The target was a LytTR family transcriptional regulator from Prevotella sp. P2-180.

Target sequence: MQTNISFSTYNEMYIVDCEKVIYLEADDHYTHVHYLTGAHFMVPFGLSEVMSSVDNVLSNDSFLLRLGRKYVVNLRAVFHVNTVKQVLVLSDNHGNSYSLNLPKATLRQLIDIMSEKTAHRQV

Starting minibinder sequence: MLNWLENMSEEEKEEFMERMLRKVREIYEEGGNIIKVFYVIMEVAEKYGMDDEEQYELWKEVMRRLRQ

The two are predicted to dock like this:
Amino acid sequence: MQTNISFSTYNEMYIVDCEKVIYLEADDHYTHVHYLTGAHFMVPFGLSEVMSSVDNVLSNDSFLLRLGRKYVVNLRAVFHVNTVKQVLVLSDNHGNSYSLNLPKATLRQLIDIMSEKTAHRQV
Amino acid sequence: MLNWLENMSEEEKEEFMERMLRKVREIYEEGGNIIKVFYVIMEVAEKYGMDDEEQYELWKEVMRRLRQ
Repeated sequence: MQTNISFSTYNEMYIVDCEKVIYLEADDHYTHVHYLTGAHFMVPFGLSEVMSSVDNVLSNDSFLLRLGRKYVVNLRAVFHVNTVKQVLVLSDNHGNSYSLNLPKATLRQLIDIMSEKTAHRQV
Repeated sequence: MLNWLENMSEEEKEEFMERMLRKVREIYEEGGNIIKVFYVIMEVAEKYGMDDEEQYELWKEVMRRLRQ
């Protein structure tokens, strides 16, 4: 299933493959796009606008989850959630990891979501 | 529950929670999932100016009532 989104300015077009995204990060009117391959680039569209396009393409079962105002994360890449340290660690398939700082309450909510979506065991 | 609805009576708060539960149940009836529920909670939290902790408390209360 092809999941590309595209954005145009007068002189430019940006094409983002949602399947490659590990996380998106807001930067004022820009969005940082971090790919699983380690590629990183910016698009001149705010995170809310980018996520609107993602939602149009991925529909109900999106693996890209908006977490607050700053991040959209690939749930398939979530490796470690630490509410005390307020850190979310994402891992790609290429030996890279990304540590994101998020509020404790946001991370607790993410844990609840992930617990429903995965084969969860608590010892 | 946090005071994210400070200007509401207890009856108004209960009516709000009933409307929330109806909307969430409709999501599941239409083939939705927990992620759609999360986005509804986030949208409502933004509308009412809730911070992250208040949003989480709303989330917890909705999920608690769904399990009843």

All structures and outcomes here were computed by modelling, and none was measured in an assay.

With Trp59Phe introduced, the predicted affinity of the binder for the target fell sharply. On binder helix 4, both rings lay against target Gln109, Asp112 and Ile113, but only tryptophan could donate a hydrogen bond to Asp112. That bond may have mattered in this sequence context. The starting sequence remained the parent.

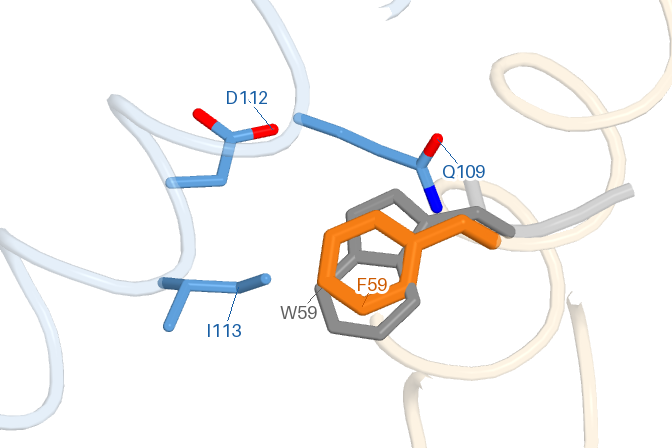
Trp59Phe beside target Gln109, Asp112 and Ile113, with the old side chain in gray, the new one in orange and target residues in blue. Throughout, dashed lines are the polar contacts of just the one model drawn; a bond that most other predictions lack is treated as absent in the text.

In the Trp4Asp design, predicted recognition of the target was about equal to that of the parent sequence. Neither residue at this helix 1 position made lasting contact with the target, which probably explained the tolerance. The change was not kept.

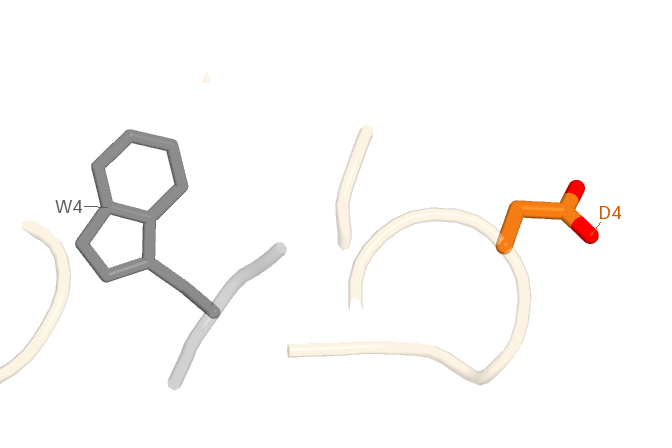
Trp4Asp, with the old binder laid onto the new pose and no target residue close enough to draw.

Under Glu46Asp, modelled binding was essentially unaffected. The binder's Glu46, on helix 3, only grazed target Arg69, and the shorter aspartate fell out of reach, apparently at little cost. The parent sequence stood.

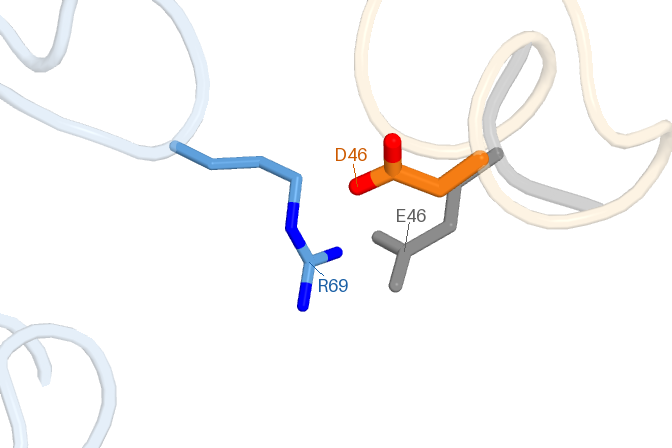
Glu46Asp near target Arg69.

The Gly31Pro+Tyr39Glu+Asp52Glu+Glu53Leu design was predicted to be a much weaker binder than the parent sequence and was dropped. The binder's Tyr39 had rested against target Leu65 and Arg66 and hydrogen-bonded to the Arg66 backbone. Glutamate gave up these contacts and brought a negative charge near target Asp55. Binder position 52 still met target Pro103, while positions 31 and 53 stayed peripheral. Tyr39Glu was thus a plausible cause, although it was not isolated.

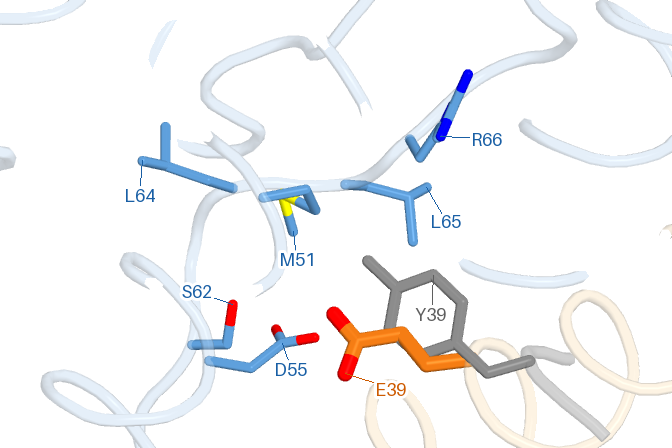
Tyr39Glu among target Met51, Asp55, Leu65 and Arg66.

Against the parent sequence, Ile34Ser likely lost heavily on predicted binding, and it was discarded. Isoleucine on binder helix 3 had fitted against target Ile113 and Glu116. Serine formed a hydrogen bond to Glu116 but left Ile113, suggesting that a polar bond could not replace the nonpolar contact.

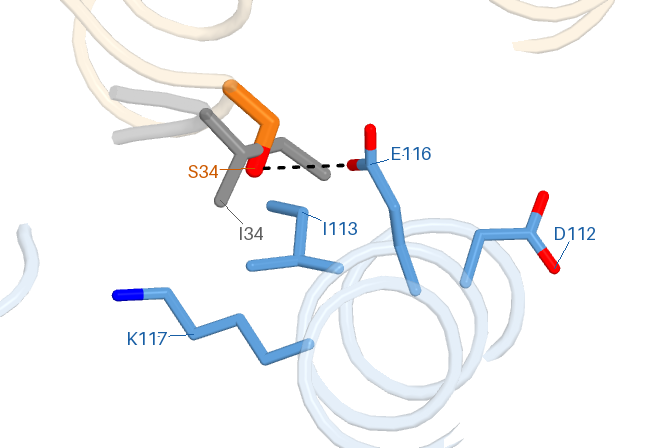
Ile34Ser facing target Ile113, Glu116 and Lys117.

With Asn33Asp+Ile34Val+Ile35Val+Met42Gly introduced, computed affinity fell, and the parent sequence was retained. Binder position 33 traded a hydrogen bond to the target Asn60 backbone for a salt bridge with target Lys117, and both valines touched the target. Glycine, however, removed the contact between binder Met42 and target Arg66, and binder Tyr39 shifted from target Leu65 and Arg66 to Met51. Losing the side chain at 42, which can also destabilize a helix, may have outweighed the gains.

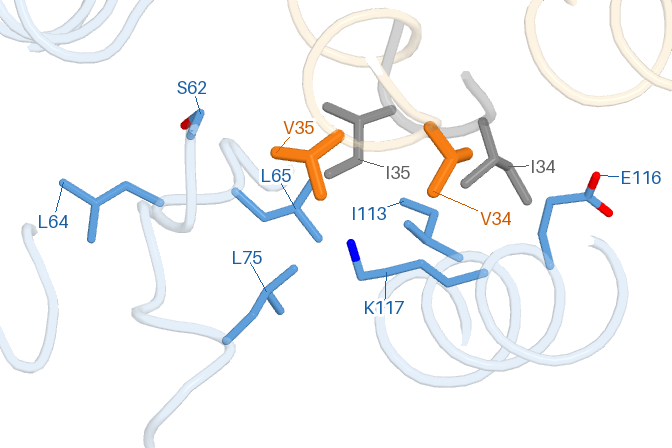
Ile35Val and Ile34Val near target Ser62, Leu65, Ile113, Glu116 and Lys117.

In the Phe38Asn design, predicted recognition of the target improved, and this became the parent sequence. Phenylalanine on binder helix 3 had lain against target Leu65, Gln109 and Ile113. Asparagine kept contact with Leu65 and Ile113 while hydrogen-bonding to Gln109 and the Arg66 backbone, so its amide apparently satisfied polar groups that the ring could not. Binder Tyr39 released target Leu65 and Arg66, while binder Ile34 reached target Lys117 and binder Ile35 settled against target Ser62 and Leu75.

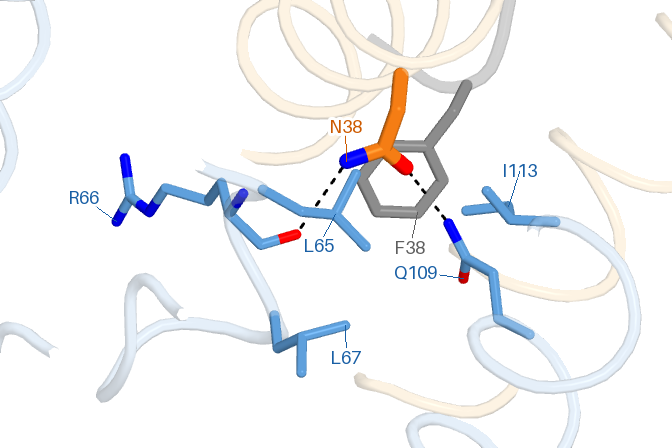
Phe38Asn among target Leu65, Arg66, Gln109 and Ile113.

Under Trp4Asp+Ile35Thr+Met42Trp+Trp59Phe, modelled binding was better, and all four changes passed into the parent sequence. The binder's Trp42 preserved methionine's contacts with target Arg66 and Gly68 and added a hydrogen bond to the Gly68 backbone. Binder Glu46 moved from target Ser48 and Arg66 to a salt bridge with Arg69. Binder Thr35 kept target Ser62 and Leu65 but lost Phe63 and Leu75, and Asp4 stayed off the interface.

Trp42 was a plausible contributor, but no change could be credited alone. In this parent sequence, binder Trp59 had already lacked its bond to target Asp112, which may explain why phenylalanine was now tolerated.

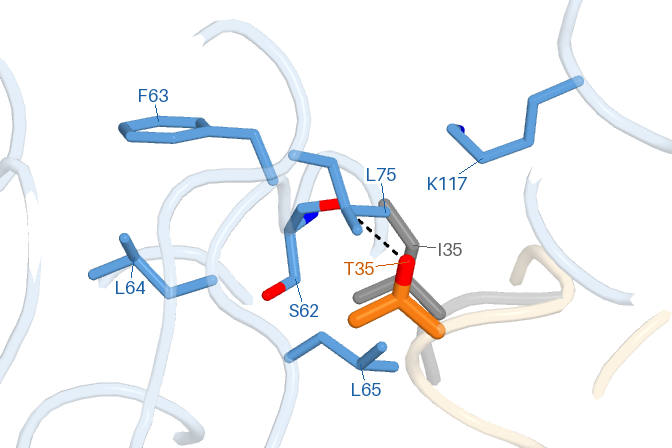
Ile35Thr near target Ser62, Phe63, Leu65 and Leu75.

The Glu30Lys+Glu53Asp+Phe59Tyr+Met63Glu design was predicted to be the weaker binder and was set aside. Binder positions 30, 53 and 59 kept their contacts, with the tyrosine hydroxyl adding no bond. Met63Glu placed a negative charge near target Glu116, and the salt bridge from binder Arg67 to Glu116 disappeared. Charge repulsion was a reasonable, though untested, explanation.

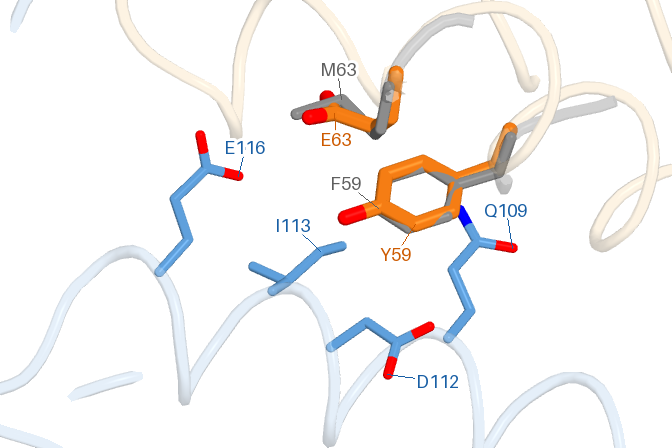
Phe59Tyr and Met63Glu opposite target Gln109, Asp112, Ile113 and Glu116.

Against the parent sequence, Met63Phe likely tied on predicted binding and was not adopted. Methionine on binder helix 4 had only brushed target Glu116, and phenylalanine made no persistent contact. Exchanging uncharged residues at this edge seemed to matter little.

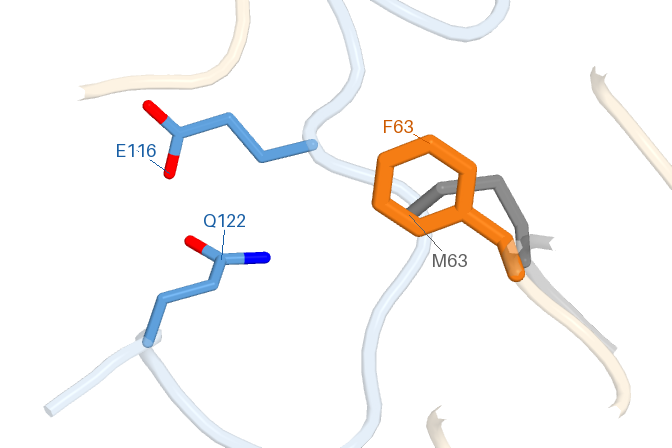
Met63Phe near target Glu116 and Gln122.

With Asn33Asp+Ile34Val+Val44Ile+Asp52Pro introduced, predicted affinity held steady, leaving the parent sequence in place. In the binder loop, Asp33 gave up a hydrogen bond to the target Ser62 backbone and paired with target Lys117, but also approached the like charge of target Asp61. These effects may have cancelled. Binder Val34 preserved contact with target Ile113, Pro52 still met target Pro103, and position 44 stayed clear of the target.

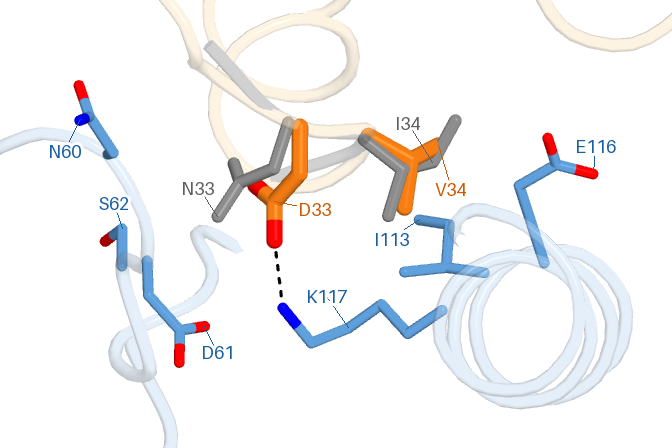
Asn33Asp and Ile34Val near target Asp61, Ser62, Ile113 and Lys117.

In the Thr35Tyr+Lys36Tyr+Tyr39Ile+Glu53Phe design, predicted recognition was far poorer than in the parent sequence, which was kept. The binder's Tyr35 gained hydrogen bonds to target Asp55, Ser62 and Leu64, and Tyr36 to target Ser59 and Asn60, while position 53 stayed marginal. However, the salt bridge from binder Lys36 to target Asp55 was gone, and Ile39 lost tyrosine's contacts with target Met51 and Asp55. Binder Glu46 also parted from target Arg69. The added hydrogen bonds apparently did not offset these losses.

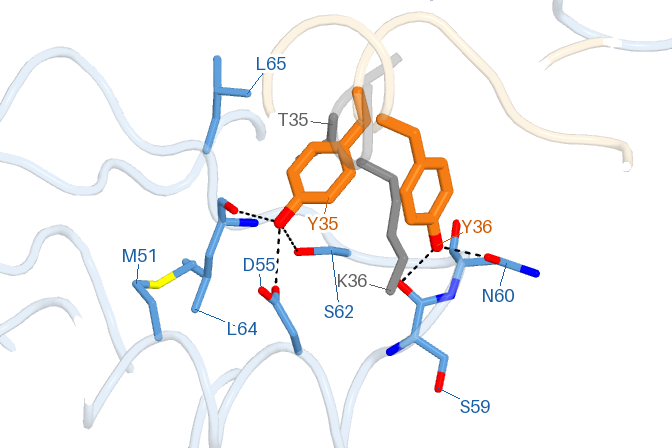
Thr35Tyr and Lys36Tyr near target Asp55, Ser59, Asn60, Ser62 and Leu64.

Under Gly31Gln+Ile34Glu+Lys36Asn+Tyr39Gln, modelled binding was much worse, and none of the changes was retained. The binder's Glu34 abandoned target Ile113 and Lys117 and sat near the negative charge of Glu116. Binder Asn36 exchanged the salt bridge with target Asp55 for a bond to the Ser59 backbone, Gln39 held only target Met51, and Gln31 leaned on target Asn60. Binder Trp42 also lost its bond to target Gly68. The result agreed with a need for nonpolar contact at position 34, although several losses could have contributed.

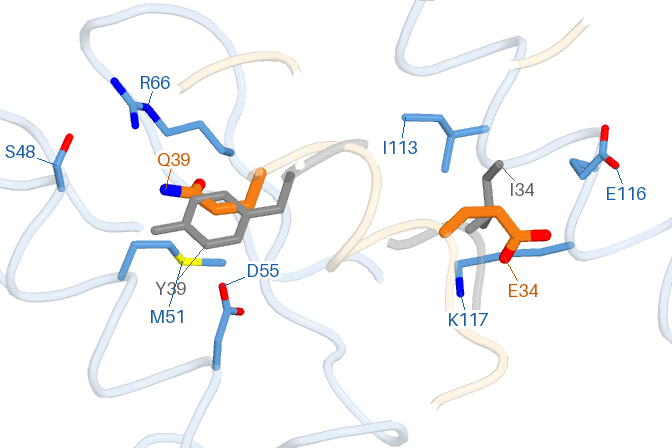
Tyr39Gln and Ile34Glu near target Met51, Asp55, Ile113 and Glu116.

The Glu53Val design was predicted to be neither stronger nor weaker than the parent sequence and was not carried forward. Both residues on binder helix 4 only skimmed target Ala105. New contacts from binder Asp52 and Tyr56 to Ala105 brought no evident benefit.

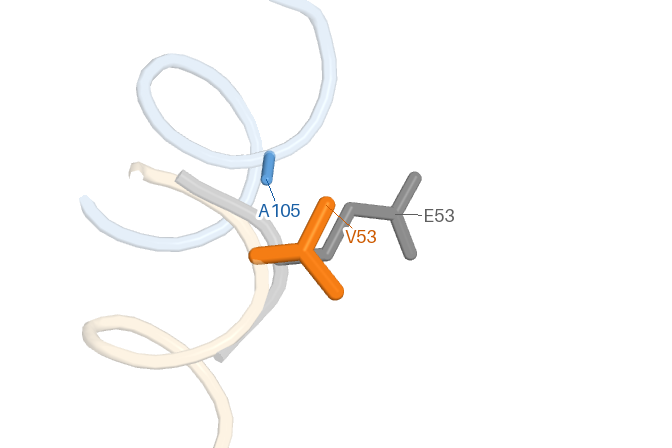
Glu53Val beside target Ala105.

Against the parent sequence, Ile34Leu likely tied on predicted binding, so isoleucine stayed. Leucine maintained contact with target Ile113 while shifting from target Lys117 to Glu116. An aliphatic side chain against Ile113 appeared to matter more than its exact branching.

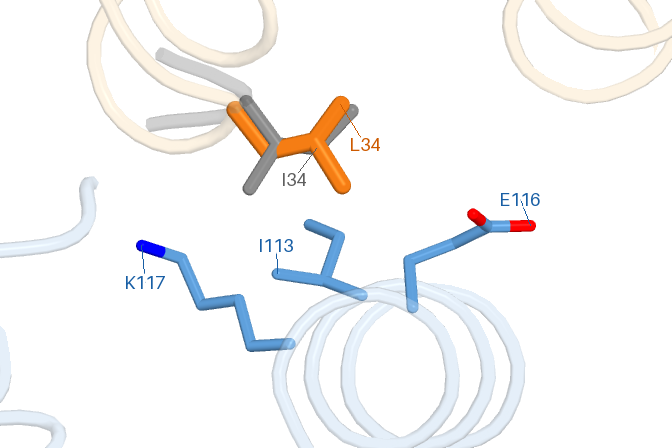
Ile34Leu against target Ile113, Glu116 and Lys117.

With Trp42Leu+Asp52Thr+Tyr56Phe+Met63Phe introduced, predicted affinity fell steeply, and the design was rejected. The binder could not be placed reliably on the target, so its new contacts were unknown. Leucine could not reproduce the hydrogen bond from binder Trp42 to target Gly68, and phenylalanine lacked the hydroxyl that had linked binder Tyr56 to target Asp112. Either loss might have contributed, as might replacing binder Asp52 beside target Pro103. Met63Phe alone had been neutral.

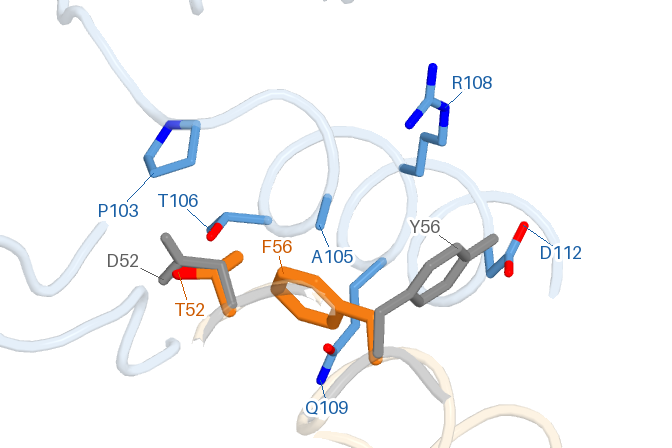
Tyr56Phe and Asp52Thr near target Pro103, Arg108, Gln109 and Asp112, with the variant laid onto the earlier design's pose.

The best design overall carried Trp4Asp+Ile35Thr+Phe38Asn+Met42Trp+Trp59Phe. It had a confidently modelled interface and was predicted to bind far better than the starting sequence.

Final sequence: MLNDLENMSEEEKEEFMERMLRKVREIYEEGGNITKVNYVIWEVAEKYGMDDEEQYELFKEVMRRLRQ

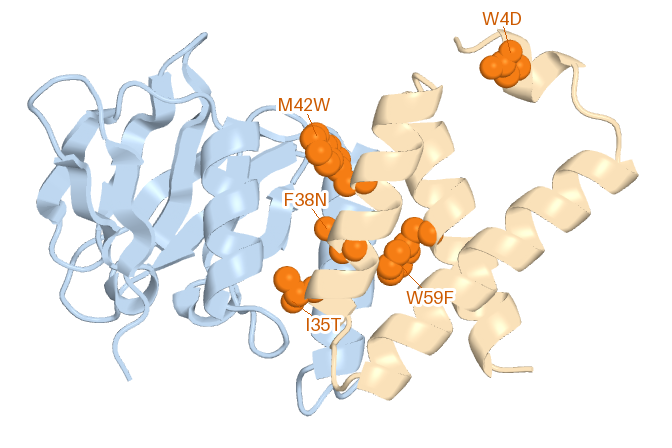
The final complex, with the target in pale blue, the binder in pale orange and side chains that differ from the start as orange spheres.

The predictions favored an interface carried by binder helices 3 and 4. The clearest preferences, supported by single changes, were an aliphatic residue at binder position 34 against target Ile113 and asparagine at 38, bonding to target Gln109 and the Arg66 backbone. Binder position 59 held an aromatic ring against target Gln109, Asp112 and Ile113, with tryptophan preferred in the starting context, where it bonded to Asp112.

Evidence from combined changes favored binder Trp42 against target Arg66 and Gly68, Tyr39 against target Met51 and Asp55, Lys36 paired with Asp55, and Tyr56 bonded to target Asp112. Binder Thr35 fitted against target Ser62 and Leu65, while binder Glu46 and Arg67 supplied complementary charges for target Arg69 and Glu116. Binder positions 4 and 53 appeared permissive.

The predictions disfavored polar residues at binder position 34 and, less directly, glycine or leucine at 42 and acidic side chains at 34, 39 or 63, near target Asp55 or Glu116. Extra hydrogen bonds did not rescue designs that gave up established nonpolar contacts and salt bridges.